Client: My target is a Crp/Fnr family transcriptional regulator from Slackia, possibly just one domain of it: MQQWESVLASCILFKDINSADYAQILERTNARIVSYEPNDLLIRLGETTTFAGIVLDGTVEIGFYDEAGSPVNVNHLRAPEPFADAIACSHMPSVIQARAVDACTVLWMDTAALMTSAASGTCPSAAQLMENMVRMLSRKNIFLNRKMQILAQKRTRDRIKMYLRNRCLPDSDTQVSFSRNDLAHYLNVDRSALSRELGRMRDEGIIDIRGNAIVVVDPSFLD

My starting design is an 87-residue minibinder: MKIYTEEDLEKVKTLEEFADFAVEAGMLPEERKENFLNSFKDSKSFSEQMMKALAYLMALLFLSFVSGESENSDDFDETLSEFLSLF

Here is the predicted structure of the unmutated complex.
């Protein structure tokens, strides 16, 4: 257990939890530390589970596969990244597969046991872990929803509008820091197409570009 | 459409308020609201309800994304990779 304290201390799920409490949390969540060999399956497509994972060492591949079983896309997770939290908490069959890329070690925690322990009122650290998980899932949902709203827009200008609405309206800001590369990636548009559209919007008096910032000149654009 | 933040979500105090939030934010279709509420009403605490509900919405949003996939394979693949990091 002690060899993993540094990894857990850097994990978002263990934020604001004293390492002295880690042993109790692992007990209350029926936690298991499991080592895998390359190519071992951690989660099968269609599997249900209540256990969420944290990568302690090595690399886990999360994959989405087509109907023929061919990989459509994969992503790689390393320590201290959590995964399978949505699968574990939702009770839905997994829409992804998880596989060990190399020799890896994973901490599995039973989210059902976590919920029971947090609700009991007898383990403040379990309550904090549950709060961290709720906050993490909230951030993921907001990110996913915002990205989906942007991708629903067909025109580059409309994607830029949605981005600026998301960044400016909550705090009534009139400017946002940006990088053309990062913004093009976020909006799923070509960098050159983004640059041209930003130029047109500036020429029309909608925005101004000041160094690494977009300034909203015409606030009605965000209506 | 109202822009929702993590802070707005943290102010939600009941599952019913969360369902209203989810509908207004475009995360949950209005016609599914009643079934959504019924799915999580047996949980013992609001925090438990929220964990289950947020996880369920993530799965539905992901399934909606992959079902409506674009002909632009590069944009789809890059976005899919980002979405996979959420699971």
């Amino acid at each position: 257990m002690q060899q993993w304290e540094s990894v857990l201390a850097s994990c978002i799920l263990f934020k604001d939890i004293n390492s002295a409490d880690y042993a109790q949390i692992l007990e209350r969540t029926n936690a298991r530390i499991v080592s895998y060999e390359p190519n071992d399956l951690l989660i099968r497509l269609g599997e249900t589970t209540t256990f969420a994972g944290i990568v302690l060492d090595g690399t886990v591949e999360i994959g989405f596969y087509d109907e023929a079983g061919s990989p459509v896309n994969v992503n790689h997770l390393r320590a201290p990244e959590p995964f399978a939290d949505a699968i574990a908490c939702s009770h839905m069959p997994s829409v992804i597969q998880a596989r060990a890329v190399d020799a890896c070690t994973v901490l599995w925690m039973d989210t059902a046991a976590l919920m029971t322990s947090a609700a009991s009122g007898t383990c403040p650290s379990a309550a904090q872990l549950m709060e961290n998980m709720v906050r993490m899932l909230s951030r993921k949902n907001i990110f996913l929803n915002r990205k989906m709203q942007i991708l629903a827009q067909k025109r580059t200008r409309d994607r830029i509008k949605m981005y600026l609405r998301n960044r400016c309206l909550p705090d009534s800001d009139t400017q946002v820091s940006f990088s053309r590369n990062d913004l093009a990636h976020y909006l799923n548009v070509d960098r050159s197409a983004l640059s041209r559209e930003l130029g047109r919007m500036r020429d029309e008096g909608i925005i101004d570009i000041r160094g690494n910032a977009i300034v909203v000149v015409d606030p009605s654009f965000l209506d | 459409m109202k822009i929702y933040t993590e802070e707005d979500l943290e102010k939600v105090k009941t599952l019913e308020e969360f369902a209203d939030f989810a509908v207004e934010a475009g995360m949950l279709p209005e016609e599914r609201k009643e079934n959504f509420l019924n799915s999580f009403k047996d949980s013992k605490s609001f925090s438990e309800q929220m964990m289950k509900a947020l996880a369920y919405l993530m799965a539905l949003l992901f399934l909606s994304f992959v079902s409506g996939e674009s002909e632009n394979s590069d944009d789809f693949d890059e976005t899919l990779s980002e979405f996979l990091s959420l699971f």

How does it sit?

Consultant: Mainly through its fourth and fifth helices. In the fourth, binder Met51, Leu54, Ala55 and Met58 cover a largely nonpolar surface that includes target Ala86, Met115, Val134 and Leu137. In the fifth, binder Phe83 and Leu86 lie against target Leu144, while binder Glu82 pairs with target Lys147. Every structure and outcome here is computed, with no assay behind it.

Client: Is Leu86→Gln likely to strengthen binding?

Consultant: No, it probably weakens it greatly. The leucine rests against target Lys140, Phe143 and Leu144, with a backbone hydrogen bond to Lys140. Glutamine keeps no steady contact, and hydrogen bonds to target Arg165 and Asn145 disappear elsewhere. A polar amide seems a poor match for this greasy patch.

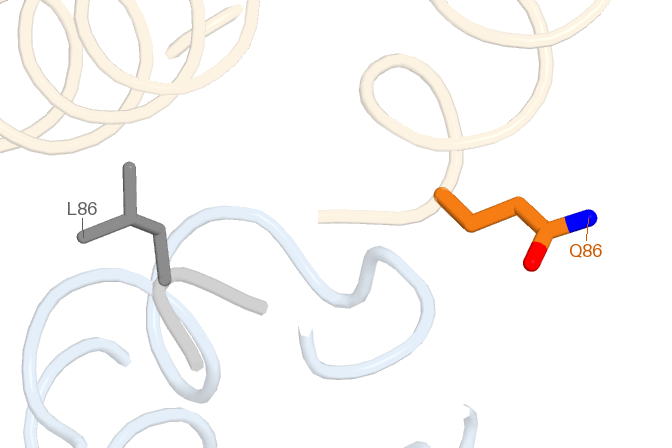
Leu86→Gln, with the old binder laid onto the new pose, the old side chain gray and the new orange; target residues, blue in these close-ups, are too distant to be drawn here. Only one of the repeated predictions is pictured each time, with dashes for its possible hydrogen bonds; the discussion ignores those that don't recur across predictions.

Client: Should Phe87→Tyr be considered a gain-of-binding variant?

Consultant: No, it is predicted to lose binding. This last binder residue keeps its backbone hydrogen bond to target Ala84, but its ring trades target Ala86 for Ile87 and Ile96. The added hydroxyl may be unwelcome among such nonpolar neighbours. Binder Ala25 also loses its bond to target Asn145.

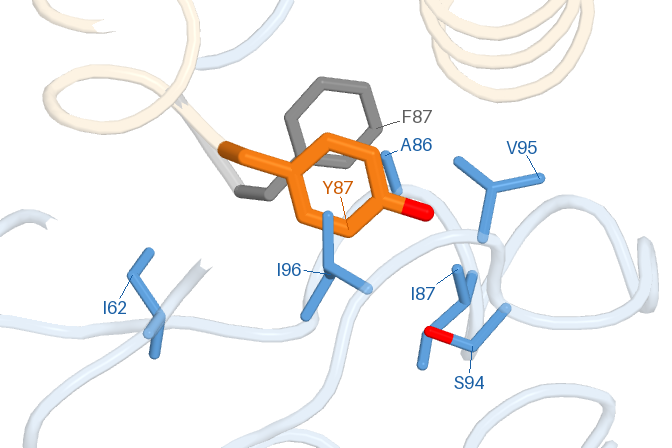
Phe87→Tyr, with target Ile62, Ala86, Ile87, Val95 and Ile96.

Client: Suppose Leu61→Gln were introduced. What would happen to binding?

Consultant: It would likely improve. In the fourth helix, the leucine touches only target Leu144. Glutamine keeps that contact and adds a hydrogen bond to target Asn141, so the gain plausibly comes from giving a polar neighbour a partner. Binder Ser81 also gains a bond to the backbone of target Val74. This mutant becomes the parent sequence.

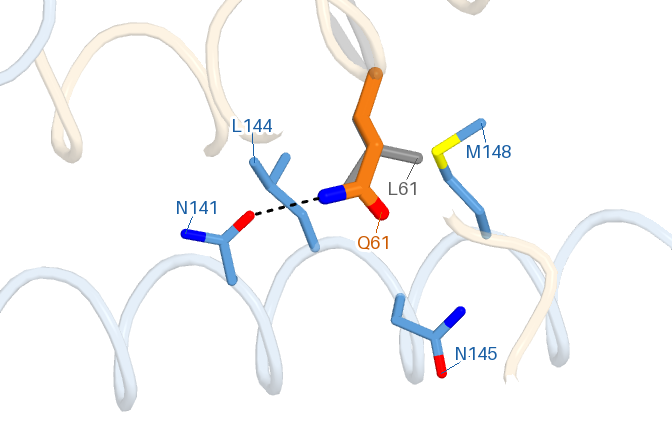
Leu61→Gln, with target Asn141, Leu144, Asn145 and Met148.

Client: On that parent sequence, is Leu86→Gln likely to strengthen binding?

Consultant: No, it probably weakens it, though less severely than before. This time glutamine retains the leucine's contacts with target Lys140, Phe143 and Leu144, while binder Ser81 loses its hydrogen bonds to target Val74 and Asn75. Touching the same residues is apparently not enough when a polar group replaces hydrocarbon.

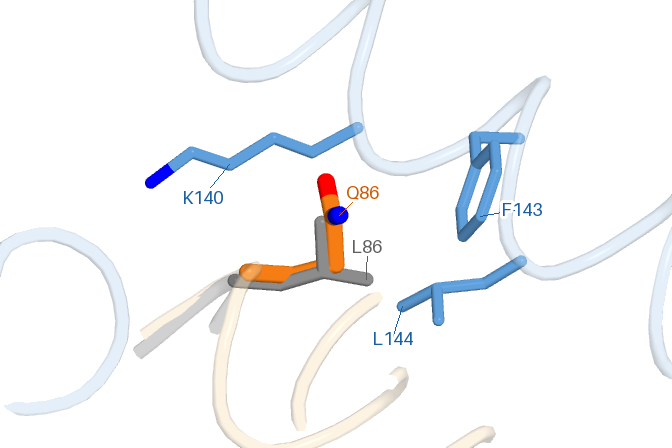
Leu86→Gln, with target Lys140, Phe143 and Leu144.

Client: Should Leu54→Tyr count as a gain-of-binding variant?

Consultant: No, the predicted loss is large. The leucine nestles against target Leu137, Ser138 and Asn141, with its backbone bonded to Asn141. With tyrosine, no reliable bound arrangement emerges, so I can't describe new contacts. The long, rigid ring may simply not fit between the helices.

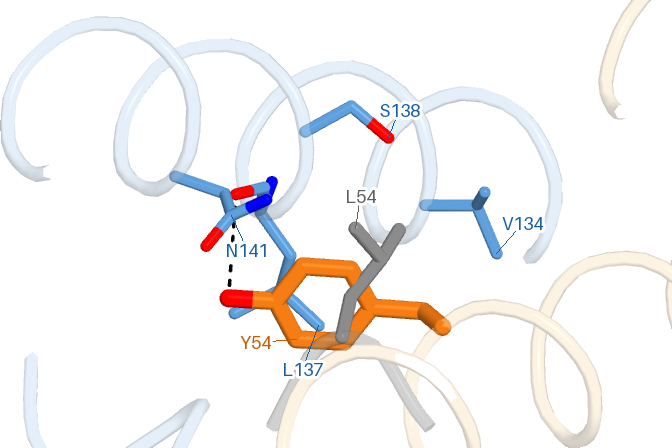
Leu54→Tyr, with target Val134, Leu137, Ser138 and Asn141.

Client: Suppose Met51→Arg were introduced. What then?

Consultant: Binding would probably weaken sharply. The methionine sits in a hydrophobic pocket lined by target Met115, Met130, Met133 and Val134. The mutant's placement is too uncertain to read contacts from, but burying a charge there would presumably be costly.

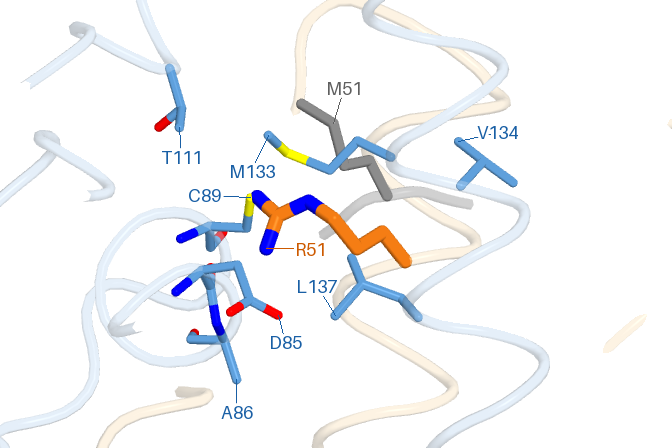
Met51→Arg, laid onto the earlier design's pose, with target residues including Cys89, Met133, Val134 and Leu137.

Client: Is Ala59→Phe likely to strengthen binding?

Consultant: Yes, likely. This fourth-helix alanine reaches only target Met92, whereas phenylalanine also meets target Ala86, Ile87, Ser90 and Val95. The ring appears to fill a mostly nonpolar hollow that a methyl group leaves empty. Other contacts shift too: binder Gln61 gains a bond to the backbone of target Asn145, and binder Phe62 leaves target Phe64. The parent sequence now carries Phe59 along with Gln61.

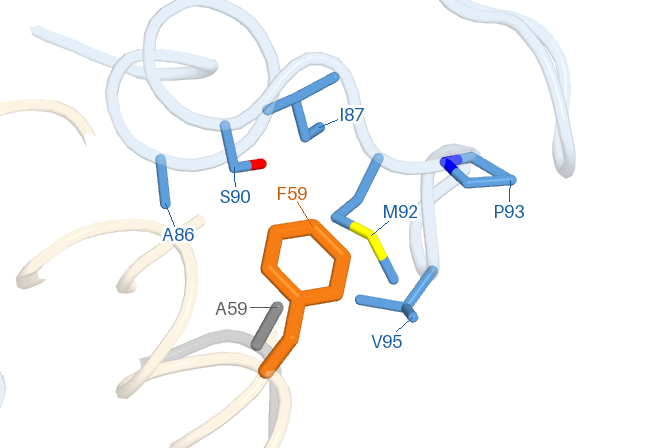
Ala59→Phe, with target Ala86, Ile87, Ser90, Met92, Pro93 and Val95.

Client: Should Glu78→Pro be considered a gain-of-binding variant?

Consultant: No, binding is predicted to be neutral. In the fifth helix, the glutamate hydrogen-bonds to target His185, while proline merely grazes His185 and target Asn73. That bond seems dispensable, or is offset by new contacts such as binder Phe76 against target Asn73. The parent sequence keeps Glu78.

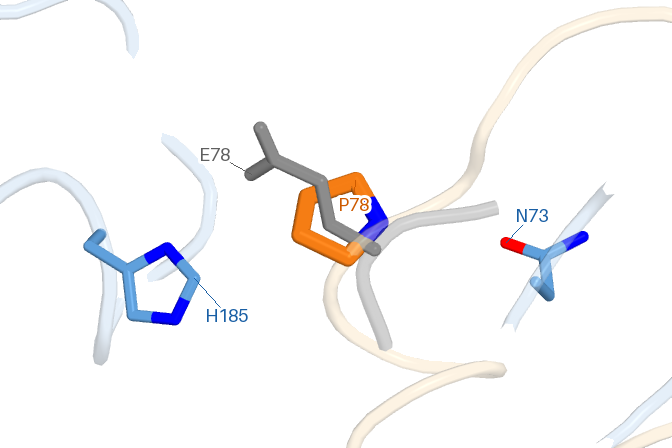
Glu78→Pro, with target Asn73 and His185.

Client: What would happen to binding with Lys52→Glu?

Consultant: Probably little change at all. Both side chains lean on target Met115, and glutamate adds a hydrogen bond to target His91 without evident benefit. Tolerating a charge reversal suggests that charge matters little here, even right beside binder Met51. Lys52 stays.

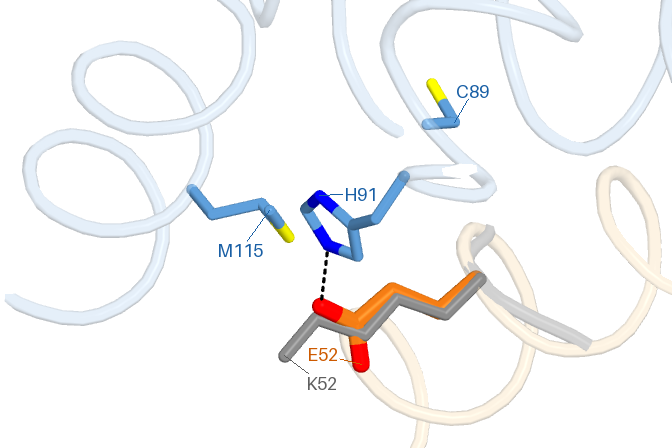
Lys52→Glu, with target Cys89, His91 and Met115.

Client: Is Ala55→Gly likely to strengthen binding?

Consultant: No, it is probably neutral. The alanine tucks against target Ala86, Cys89, Ser90 and Leu137, and glycine only brushes that surface. Losing packing and helix propensity would ordinarily cost something, so the contacts don't explain this tolerance. Ala55 stays.

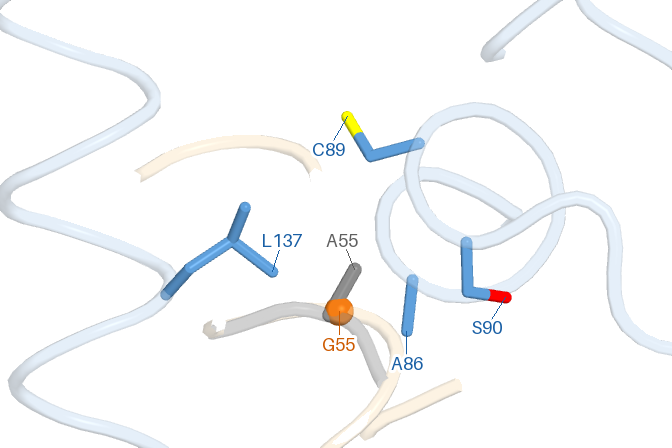
Ala55→Gly, with target Ala86, Cys89, Ser90 and Leu137.

Client: Does Glu82→Asp qualify as a gain-of-binding variant?

Consultant: No, modelled binding is about the same. The shorter acid keeps the salt bridge to target Lys147 and exchanges contact with target Phe143 for a hydrogen bond to His185. Either length seems able to present the charge, and the parent sequence is unchanged.

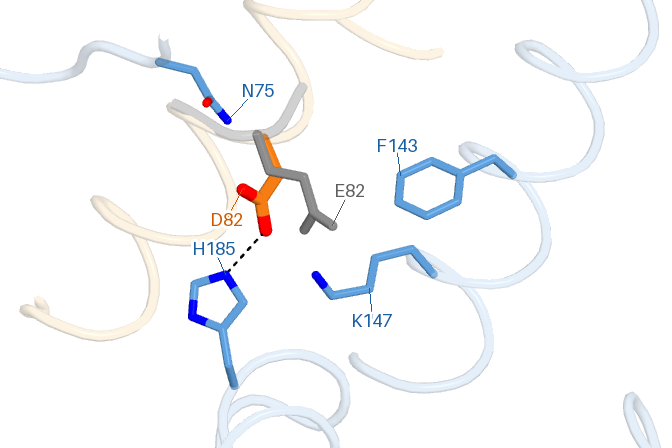
Glu82→Asp, with target Asn75, Phe143, Lys147 and His185.

Client: Suppose Met27→Leu were introduced. How would binding respond?

Consultant: It would probably weaken. From a binder loop, methionine reaches target Ile142 and Asn145, but leucine touches only Asn145. The shorter, branched side chain may be unable to reach the isoleucine. Binder Met1 also loses its backbone bond to target Arg165, so the cost may not be purely local.

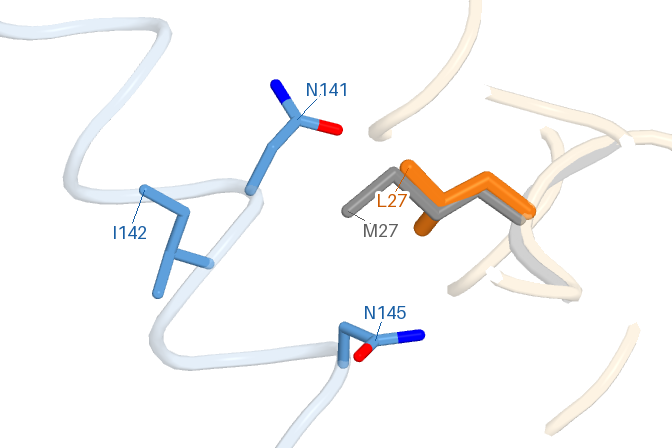
Met27→Leu, with target Asn141, Ile142 and Asn145.

Client: Is Ser81→Thr likely to strengthen binding?

Consultant: No, I expect a neutral result. The serine skims the target strand from Asn73 to Asn75. Threonine settles against Asn73 and Val74 and hydrogen-bonds to Asn73, while binder Leu9 loses touch with target Ile142. The extra local contact brings no clear advantage, so Ser81 stays.

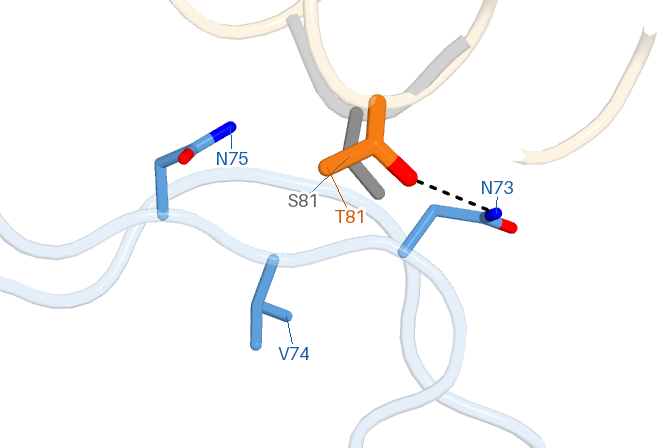
Ser81→Thr, with target Asn73, Val74 and Asn75.

Client: Should Phe59→Tyr be considered a gain-of-binding variant?

Consultant: No, predicted binding is neutral. Tyrosine holds on to target Ser90, Met92 and Val95, gives up Ala86 and Ile87, and hydrogen-bonds to the backbone of Met92 and Pro93. Those bonds may compensate for the lost packing, whereas tyrosine at binder position 87 gains no new bond. Phe59 remains.

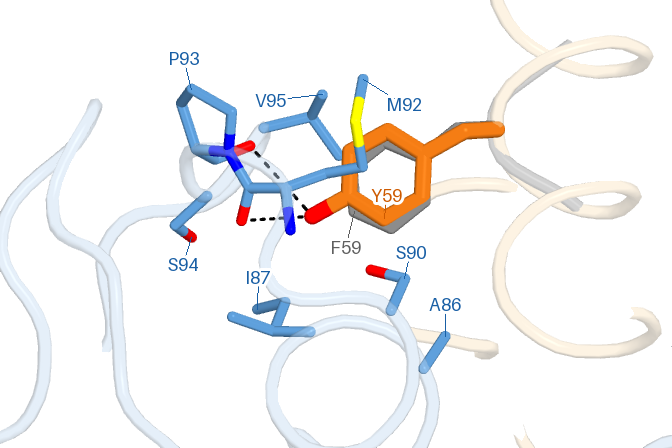
Phe59→Tyr, with target Ala86, Ile87, Ser90, Met92, Pro93 and Val95.

Client: Suppose Ala25→Ser were introduced. What would happen?

Consultant: Binding would probably hardly change. This second-helix residue bonds to target Asn145 through its backbone. Serine preserves that and adds a backbone bond to target Gln149. With the main chain doing the work, either small side chain seems adequate, and Ala25 stays.

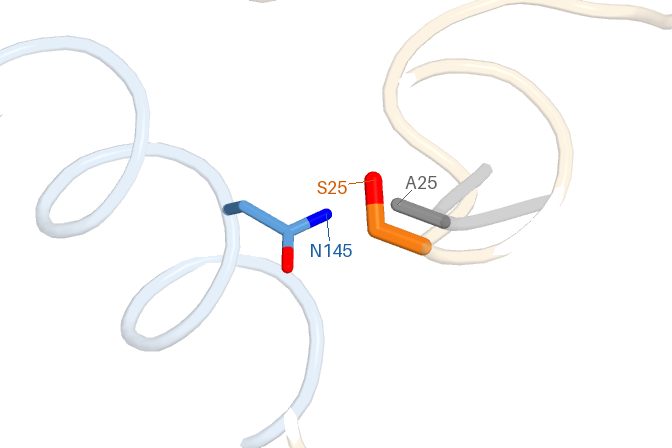
Ala25→Ser, with target Asn145.

Client: Is Leu86→Ala likely to strengthen binding?

Consultant: No, it probably weakens it. Alanine keeps the backbone bond to target Lys140 and still touches Leu144, but loses the leucine's packing against Lys140 and Phe143. Taken with the glutamine mutants, this suggests the position needs bulk as well as nonpolar character.

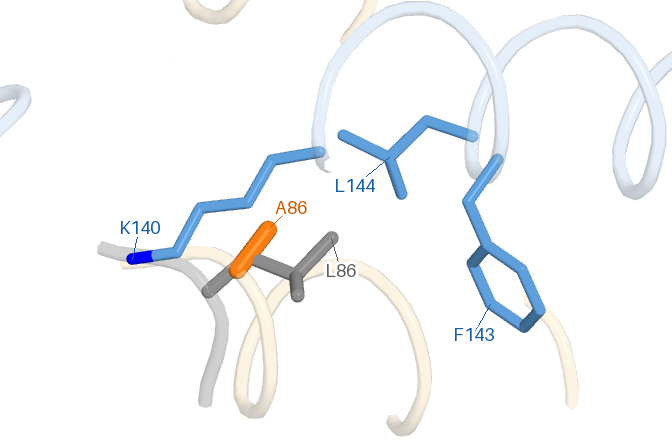
Leu86→Ala, with target Lys140, Phe143 and Leu144.

Client: Which design comes out best overall?

Consultant: The one carrying Leu61→Gln and Ala59→Phe, which has a confidently modelled interface and is predicted to bind far better than the start: MKIYTEEDLEKVKTLEEFADFAVEAGMLPEERKENFLNSFKDSKSFSEQMMKALAYLMFLQFLSFVSGESENSDDFDETLSEFLSLF

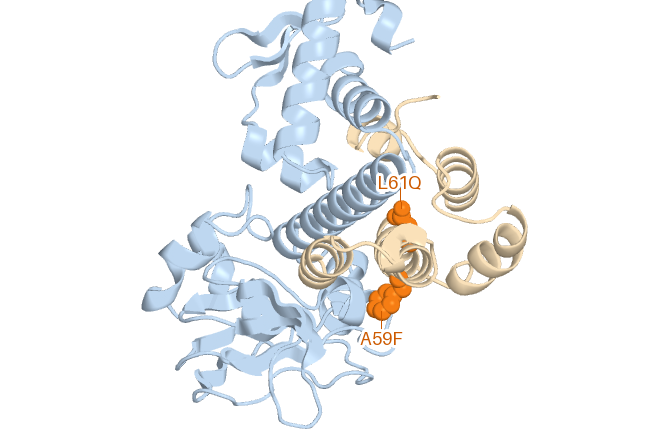
The final complex, with the target pale blue, the binder pale orange and the side chains that differ from the start as orange spheres.

Client: So what does this target want from a binder?

Consultant: The predictions favor nonpolar side chains that fit their sites closely: binder Met51 in the methionine-rich pocket, Leu54 against target Leu137, Leu86 over target Phe143 and Leu144, Phe87 near target Ala86, and Met27 reaching target Ile142. They also favor an aromatic ring at binder position 59, either phenylalanine or tyrosine, and glutamine at 61, where target Asn141 offers a hydrogen bond.

Binder positions 25, 52, 55, 78, 81 and 82 each tolerate the one substitution tried, though the change at 82 keeps the acid facing target Lys147. The predictions argue against arginine at 51, tyrosine at 54 or 87, leucine at 27, and a polar or small residue at 86.